Researcher: This site on a Pseudomonas DUF2158 domain-containing protein mixes greasy side chains with lysines, an arginine and loop backbone. How does a nanobody cover the hydrocarbon while satisfying the polar groups?

The target is: MNRKFKKGDVVTFVKGQVVRKSKSGKVVNDGQQMTVGDPGPINLGGHVGAVHLPDNFVDMVGCTWTDTNGKRALAKFLESELHLSSV

The starting nanobody is: QVQLVESGGGLVQAGGSLRLSCAASGRTFSILQMGWFRQAPGKEREFVAVVSGSGDNTDYAHSVKGRFTISRDNAKNTVYLQMNSLKPEDTAVYYCAVFAPDFDGKLDIYWGQGTQVTVSS

Backbone model:
């Protein structure tokens, strides 16, 4: 079964007009190019404090990019938020 | 911003039923696990029930299994707790919770304000 993306793919964030900002202040604007590091699926289950959640695999991928401060950033995105870049 | 609004609490006699609702706003949560916790006076907040994003997988605290049913309606971004055969020991503030990744991918718990359930003998 094939994933939508593979490690090393260059993808573009296409959430529309919504700017996405992390709790650490990382900013992803519409049109941001990123590199897929973890093609997923991502497990949103596991331990949260004392709670053990069942496995919950979702169509998300881990991506890296260079942020506005010139530092490497990493975050997870829905596959539906990303398109394979034309380059 | 996630907002969770609980409703449906109240006073009920032992053996009765209540249905709690929790509406999530600010975004669609159909891939996120959601649940209910409760806190009785002088006790720590304890797990009650959880449901997967699809609604297909559930889990319950032993003390409520067979009496409480968690469900969700993803079109309304709402999770429910049907509480049957209520006992005075079920008296607590009930909190809705969503288990969501922060932007960096780490799971965290986002809480509602709570709704009081009081079961009289």
């Amino acid at each position: 079964m094939n994933r939508k993306f593979k490690k090393g793919d260059v993808v573009t964030f296409v959430k529309g007009q919504v700017v996405r900002k992390s709790k650490s202040g990382k900013v992803v604007n519409d049109g941001q190019q990123m590199t897929v590091g973890d093609p997923g699926p991502i497990n949103l289950g596991g331990h949260v404090g004392a709670v053990h959640l069942p496995d919950n695999f979702v169509d998300m991928v881990g991506c890296t990019w260079t942020d506005t401060n010139g530092k490497r950033a990493l975050a997870k995105f829905l596959e539906s938020e990303l398109h394979l870049s034309s380059v | 911003q996630v907002q969770l609004v609980e409703s449906g609490g109240g006073l009920v006699q032992a053996g009765g039923s209540l249905r709690l609702s929790c509406a999530a706003s600010g975004r669609t949560f159909s891939i996120l696990q959601m649940g209910w916790f409760r806190q009785a006076p002088g006790k720590e907040r304890e797990f009650v029930a959880v449901v997967s994003g699809s609604g297909d997988n559930t889990d319950y605290a032993h003390s409520v299994k067979g009496r409480f049913t968690i469900s969700r309606d993803n079109a309304k971004n709402t999770v429910y707790l049907q509480m049957n055969s209520l006992k005075p020991e079920d008296t607590a503030v009930y909190y809705c919770a969503v288990f969501a990744p922060d932007f960096d991918g780490k799971l965290d718990i986002y809480w509602g304000q709570g709704t009081q359930v009081t079961v009289s003998s």

Modeller: At first its CDR3 lies against the target's Leu44, Val48 and a lysine-rich loop, while CDR1 and CDR2 meet the stretch from Leu53 to Asn56. Every structure and binding outcome here comes from computation, with none measured. Numbering is sequential, without an antibody scheme. Each design is compared with the template, the best so far, and replacements are always in the nanobody.

Researcher: What happens to binding with aspartate 102 to serine, in CDR3?

Modeller: It likely stays put, so the template stands. Asp102 rests against the target's Lys23, whereas serine finds no lasting partner. The salt bridge from the binder's Asp104 to target Lys26 also goes, suggesting that neither contact is essential.

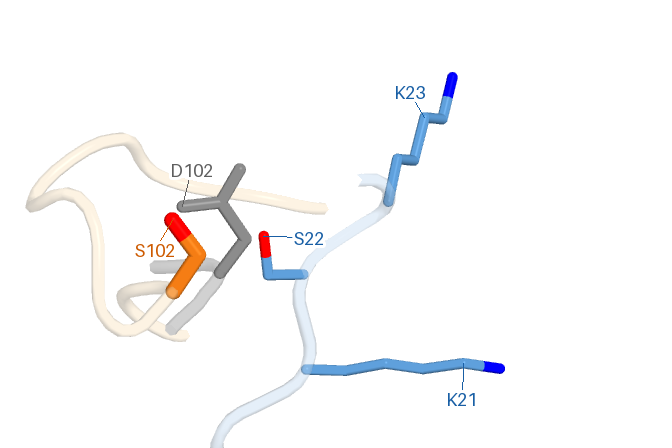
Aspartate 102 to serine near target Lys21, Ser22 and Lys23, with the old side chain gray, the new one orange and the target's residues blue. The close-ups each come from a single predicted structure, whose polar contacts are dashed; the text follows the consensus of the predictions, so the two can differ.

Researcher: Suppose the template acquires phenylalanine 103 to leucine and isoleucine 109 to arginine, both in CDR3. Which way would binding move?

Modeller: Probably nowhere, and neither is kept. Leucine retains the ring's contacts with target Arg20, Lys26 and Val28, trading Lys21, Ser22 and Phe77 for Val27, Ala75 and a backbone hydrogen bond to Lys26. Arg109 only grazes target Val48, where isoleucine sits snugly. The changes may be harmless or may cancel.

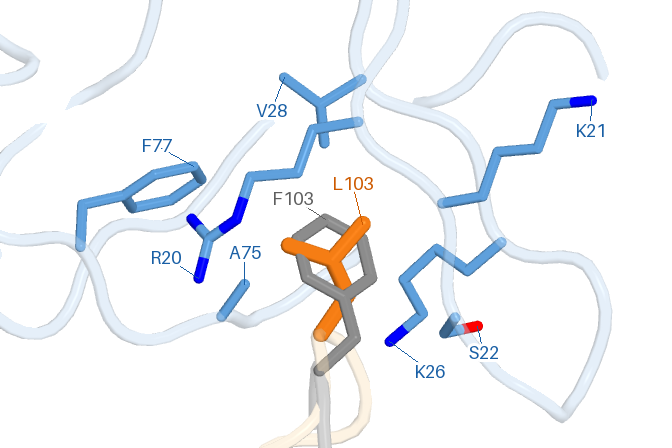
Phenylalanine 103 to leucine among target residues including Arg20, Lys26 and Val28.

Researcher: Good or bad for binding: isoleucine 31 to valine in CDR1, with phenylalanine 103 to tyrosine?

Modeller: Good, by prediction, and both enter the template. Val31 keeps the backbone hydrogen bond to target Asn56 and adds hydrophobic contact with Val58 and Leu78. Tyr103 lies against target Arg20, Lys26, Val27, Val28 and Ala75, and the binder's Pro101 gains a backbone bond to target Lys21. This design alone cannot divide the credit.

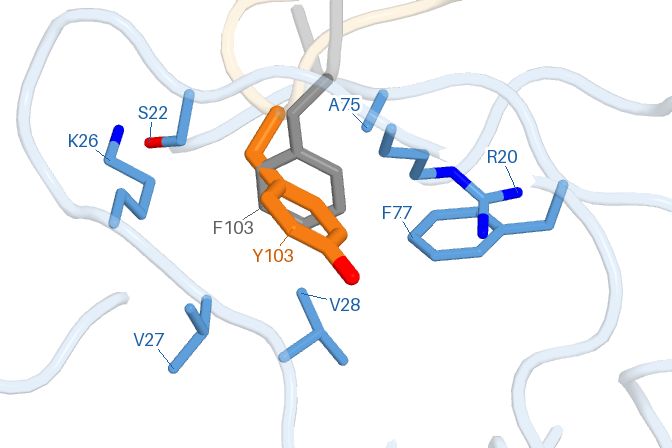
Phenylalanine 103 to tyrosine beside target Arg20, Lys26, Val27, Val28 and Ala75.

Researcher: True or false: with aspartate 104 to tryptophan, in CDR3, the design binds less tightly than the template.

Modeller: True in the prediction, so aspartate stays. A salt bridge to target Lys26 gives way to contact with Leu74, and the binder's Pro101 and Ile109 lose their backbone bonds to target Lys21. Since the serine design sheds that bridge harmlessly, I suspect the bulky indole unsettles the loop.

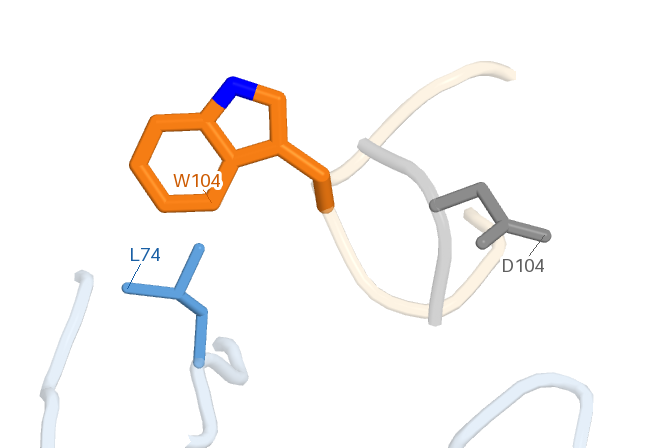
Aspartate 104 to tryptophan near target Leu74, with the old binder laid onto the new pose.

Researcher: What does glutamine 33 to proline, in CDR1, do to binding?

Modeller: It likely goes up, and proline joins the template. Glutamine hydrogen-bonds to the backbone of target Pro54. Proline gives that up, keeps contact with Leu53 and Asn56, and reaches Leu44. The binder's Thr28 also gains a backbone bond to target Val19. A rigid, nonpolar ring plausibly suits those leucines and steadies CDR1.

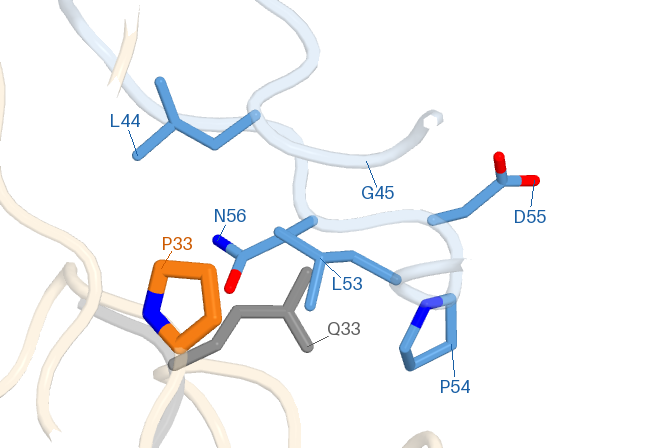
Glutamine 33 to proline near target Leu44, Leu53, Pro54 and Asn56.

Researcher: If the template takes valine 31 to isoleucine, which way does binding move?

Modeller: Downward, most likely, so valine remains. Isoleucine still meets target Asn56 and Val58 but loses Leu78, and the binder's Thr28 loses its hydrogen bonds to target Gln17 and Val19. The extra carbon may nudge CDR1 out of place. This supports a role for valine in the earlier paired gain.

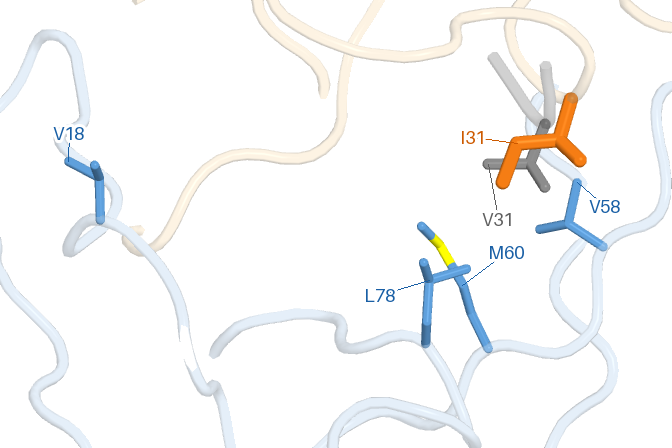
Valine 31 to isoleucine near target Val58, Met60 and Leu78.

Researcher: Is alanine 100 to leucine, in CDR3, good or bad for binding?

Modeller: Bad, as modelled, and it is dropped. Alanine touches target Val19 and Arg20, but leucine meets only Arg20. The binder's Val2 and Arg27 also lose contacts along the target's Gly16 to Val19 stretch. There seems to be room here for little more than a methyl group.

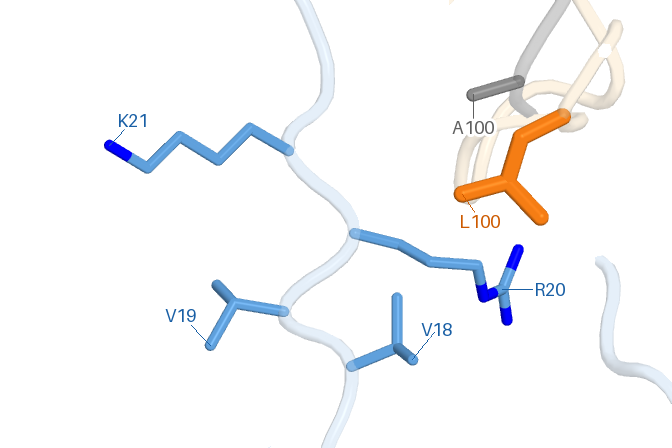
Alanine 100 to leucine beside target Val18 to Lys21.

Researcher: True or false: leucine 107 to isoleucine, in CDR3, loosens binding.

Modeller: True, it is predicted to bind far less tightly, so leucine stays. Both isomers contact target Leu44 and Val48, so the local contacts don't explain the size of the drop. The binder's Arg27 and Thr28 lose contacts at target Gly16 and Gln17. Perhaps branching nearer the backbone changes how the nanobody sits.

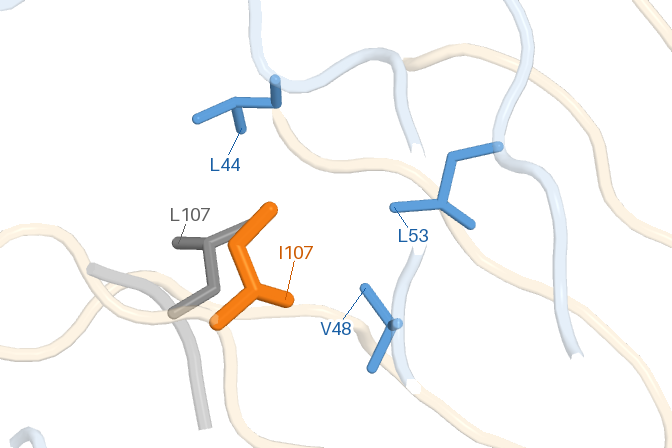
Leucine 107 to isoleucine near target Leu44, Val48 and Leu53.

Researcher: What happens with proline 33 to alanine, plus asparagine 57 to aspartate in CDR2?

Modeller: Binding likely falls sharply, and neither is kept. Alanine loses proline's contacts with target Leu44 and Leu53 and only brushes Asn56. Asp57 still touches target Pro54, but lacks asparagine's hydrogen bond to the Asp55 backbone and brings negative charge near an acidic residue. Either replacement could be responsible.

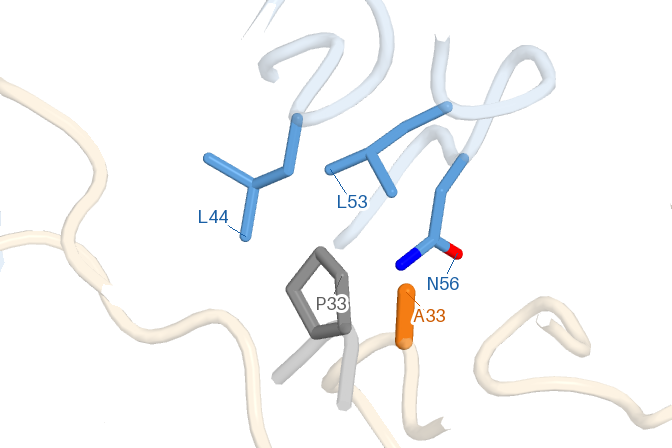
Proline 33 to alanine near target Leu44, Leu53 and Asn56.

Researcher: Imagine valine 50 to tyrosine, in CDR2. Where does binding go?

Modeller: Steeply downward, most likely, so the template keeps valine, which nestles against target Pro54. With tyrosine the complex cannot be placed reliably, leaving no new contacts to interpret. A large ring may simply not fit there.

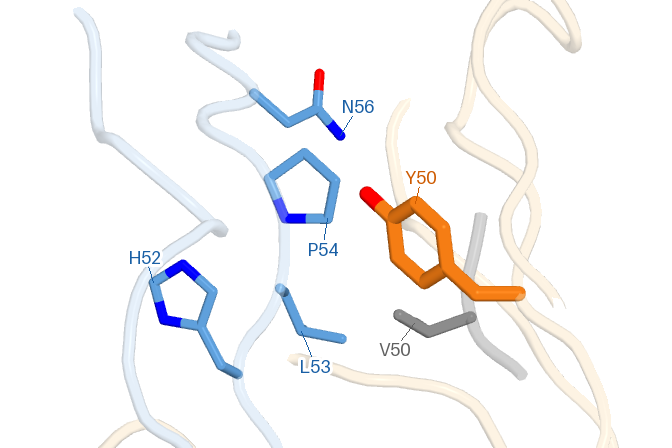
Valine 50 to tyrosine near target His52, Leu53, Pro54 and Asn56.

Researcher: Good or bad for binding: aspartate 102 to asparagine?

Modeller: Good, according to the prediction, and it becomes the template. Aspartate contacts target Lys21 and Lys23 and bonds to the Lys23 backbone. Asparagine only skims Lys21, Leu74 and Ala75, but the binder's Tyr103 gains a backbone bond with target Leu74. The benefit may come from CDR3 settling against that strand. Removing the charge is unlikely to be the whole reason, since serine gives no gain in the starting template.

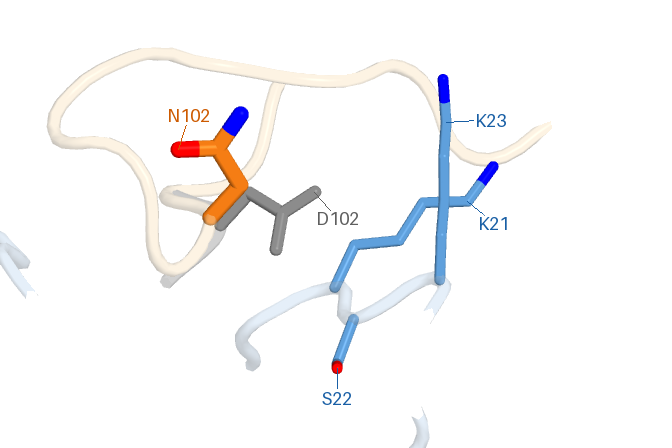
Aspartate 102 to asparagine near target Lys21, Ser22 and Lys23.

Researcher: True or false: glycine 53 to alanine, in CDR2, weakens binding.

Modeller: True as computed, so glycine stays. Both residues make a backbone hydrogen bond to target Asn56. With alanine, however, the binder's Val31 loses its own bond to Asn56, and Thr28 loses one to target Gln17. The added methyl may crowd neighbouring CDR1.

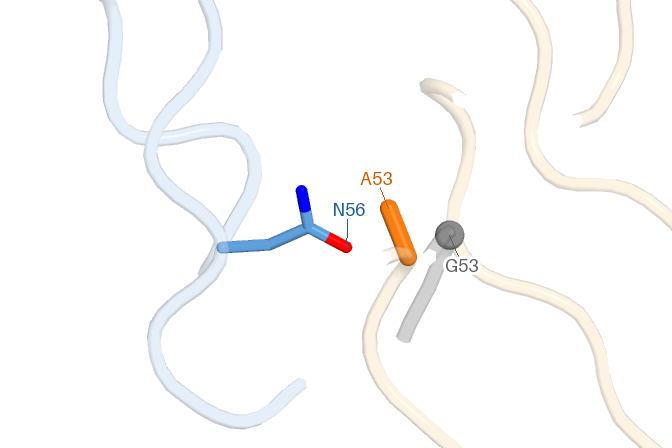
Glycine 53 to alanine beside target Asn56.

Researcher: What follows from leucine 107 to tyrosine with tyrosine 110 to glutamine, both in CDR3?

Modeller: Binding likely drops a long way, and the template is unchanged. Tyr107 keeps target Val48, reaches Leu53 and swaps nonpolar contact with Leu44 for a bond to its backbone. Gln110 holds nothing consistently, whereas tyrosine covers target Val19, Arg20 and Lys21 and bonds to the Arg20 backbone. That lost cover looks costly, but the two effects cannot be separated.

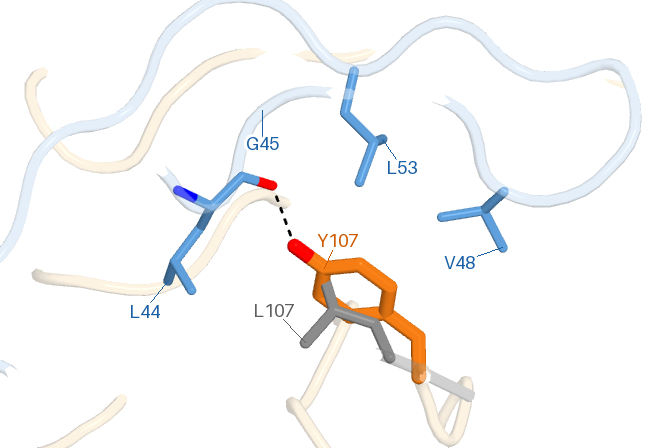
Leucine 107 to tyrosine near target Leu44, Val48 and Leu53.

Researcher: Were the template to take tyrosine 103 to phenylalanine, which way would binding move?

Modeller: It probably stays flat, and tyrosine is retained. Both rings contact target Arg20, Ser22, Lys26, Val27, Val28 and Trp65, and the backbone bond to Leu74 persists. The hydroxyl appears dispensable, which again points to Val31 in the earlier pair.

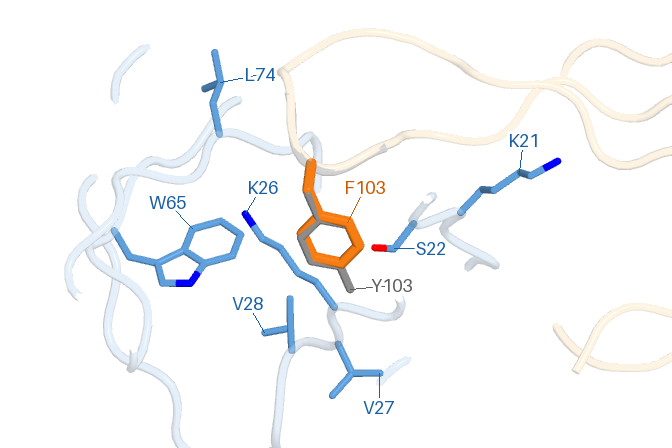
Tyrosine 103 to phenylalanine among target residues including Lys26, Val28, Trp65 and Leu74.

Researcher: Is tyrosine 110 to glutamate good or bad for binding?

Modeller: Bad, in the model, so tyrosine stays. Glutamate forms a salt bridge with target Lys21 but gives up the ring's spread over Val19 to Lys21 and the bond to Arg20. Backbone bonds from the binder's Tyr103 and Ile109 also vanish. An exposed charge pair apparently cannot replace a ring lying along the hydrocarbon parts of these side chains.

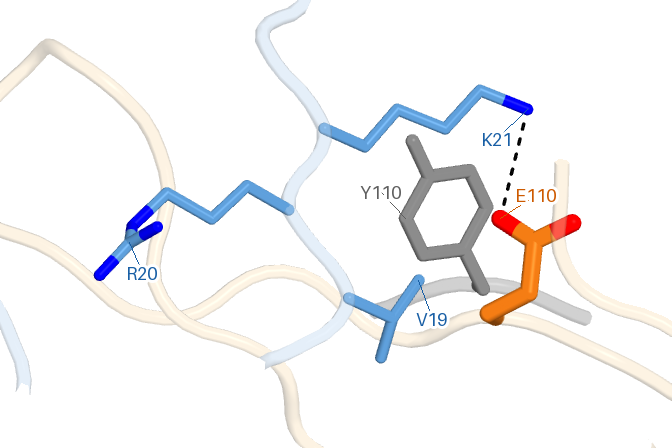
Tyrosine 110 to glutamate beside target Val19, Arg20 and Lys21.

Researcher: True or false: arginine 27 to leucine, in CDR1, makes binding less tight.

Modeller: False; predicted binding is roughly equal, and arginine remains. It touches target Gly16 and Gln17 and bonds to the Gly16 backbone, while leucine lies along Gln17, Val18 and Val19. New hydrophobic contact may offset the lost bond.

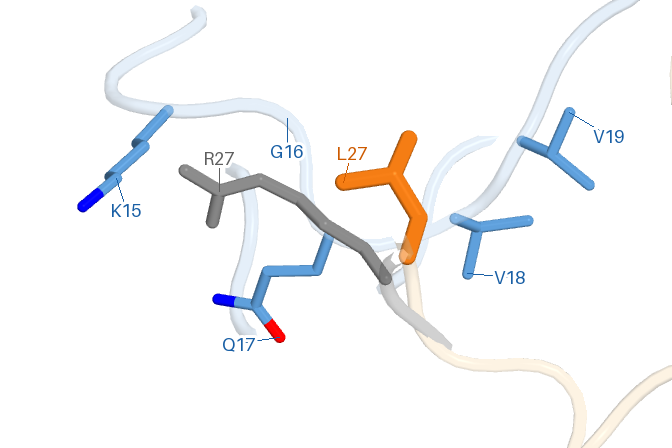
Arginine 27 to leucine along target Lys15 to Val19.

Researcher: What happens with phenylalanine 99 to leucine and glycine 105 to arginine, both in CDR3?

Modeller: Binding likely goes far down, and neither is adopted. Leu99 keeps target Leu53 but loses Val48. Gly105 makes backbone bonds to target Leu74 and Lys76, whereas arginine bonds to the Gly45 backbone, and the whole pose shifts. Glycine may permit a close approach to the strand, though the smaller residue at 99 could also be to blame.

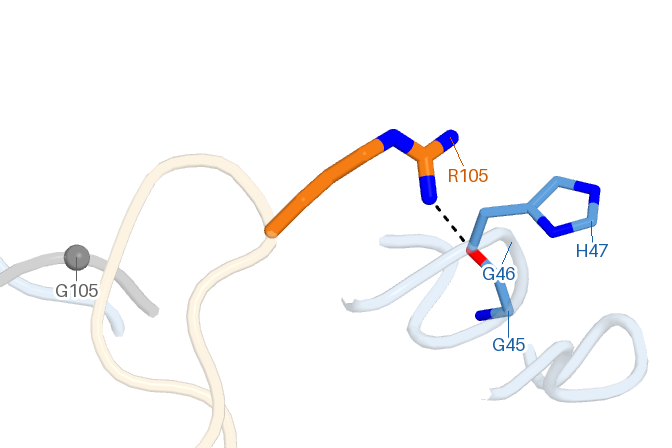
Glycine 105 to arginine near target Gly45, Gly46 and His47, with the old binder laid onto the new pose.

Researcher: Which design comes out best overall?

Modeller: The one carrying isoleucine 31 to valine, glutamine 33 to proline, aspartate 102 to asparagine and phenylalanine 103 to tyrosine. It is predicted to bind far better than the start, with a confidently modelled interface.

Its sequence is: QVQLVESGGGLVQAGGSLRLSCAASGRTFSVLPMGWFRQAPGKEREFVAVVSGSGDNTDYAHSVKGRFTISRDNAKNTVYLQMNSLKPEDTAVYYCAVFAPNYDGKLDIYWGQGTQVTVSS

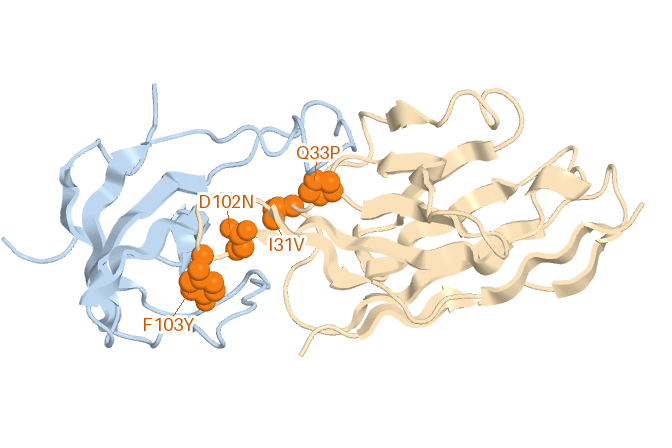
The final complex, with the target pale blue, the binder pale orange and side chains that differ from the start as orange spheres.

Researcher: So what does this target want from a binder?

Modeller: The predictions favor closely fitted nonpolar side chains backed by main-chain hydrogen bonds. The target's patch around Leu44, Val48, Leu53 and Pro54 suits the binder's Pro33, Val50 and Leu107, with Phe99 alongside, while target Val58 and Leu78 suit valine at 31. The lysine-rich loop favors tyrosine at 110 and a large hydrophobic residue at 103, where either ring serves. Asparagine is preferred to aspartate at 102, and 27 accepts arginine or leucine.

Keep Gly53 and Ala100 small, and probably Gly105 too, preserving the backbone bonds to target Gln17, Lys21, Asn56 and Leu74. The predictions argue against added bulk at 31, 50 or 104, isoleucine at 107, and trading the ring at 110 for a salt bridge.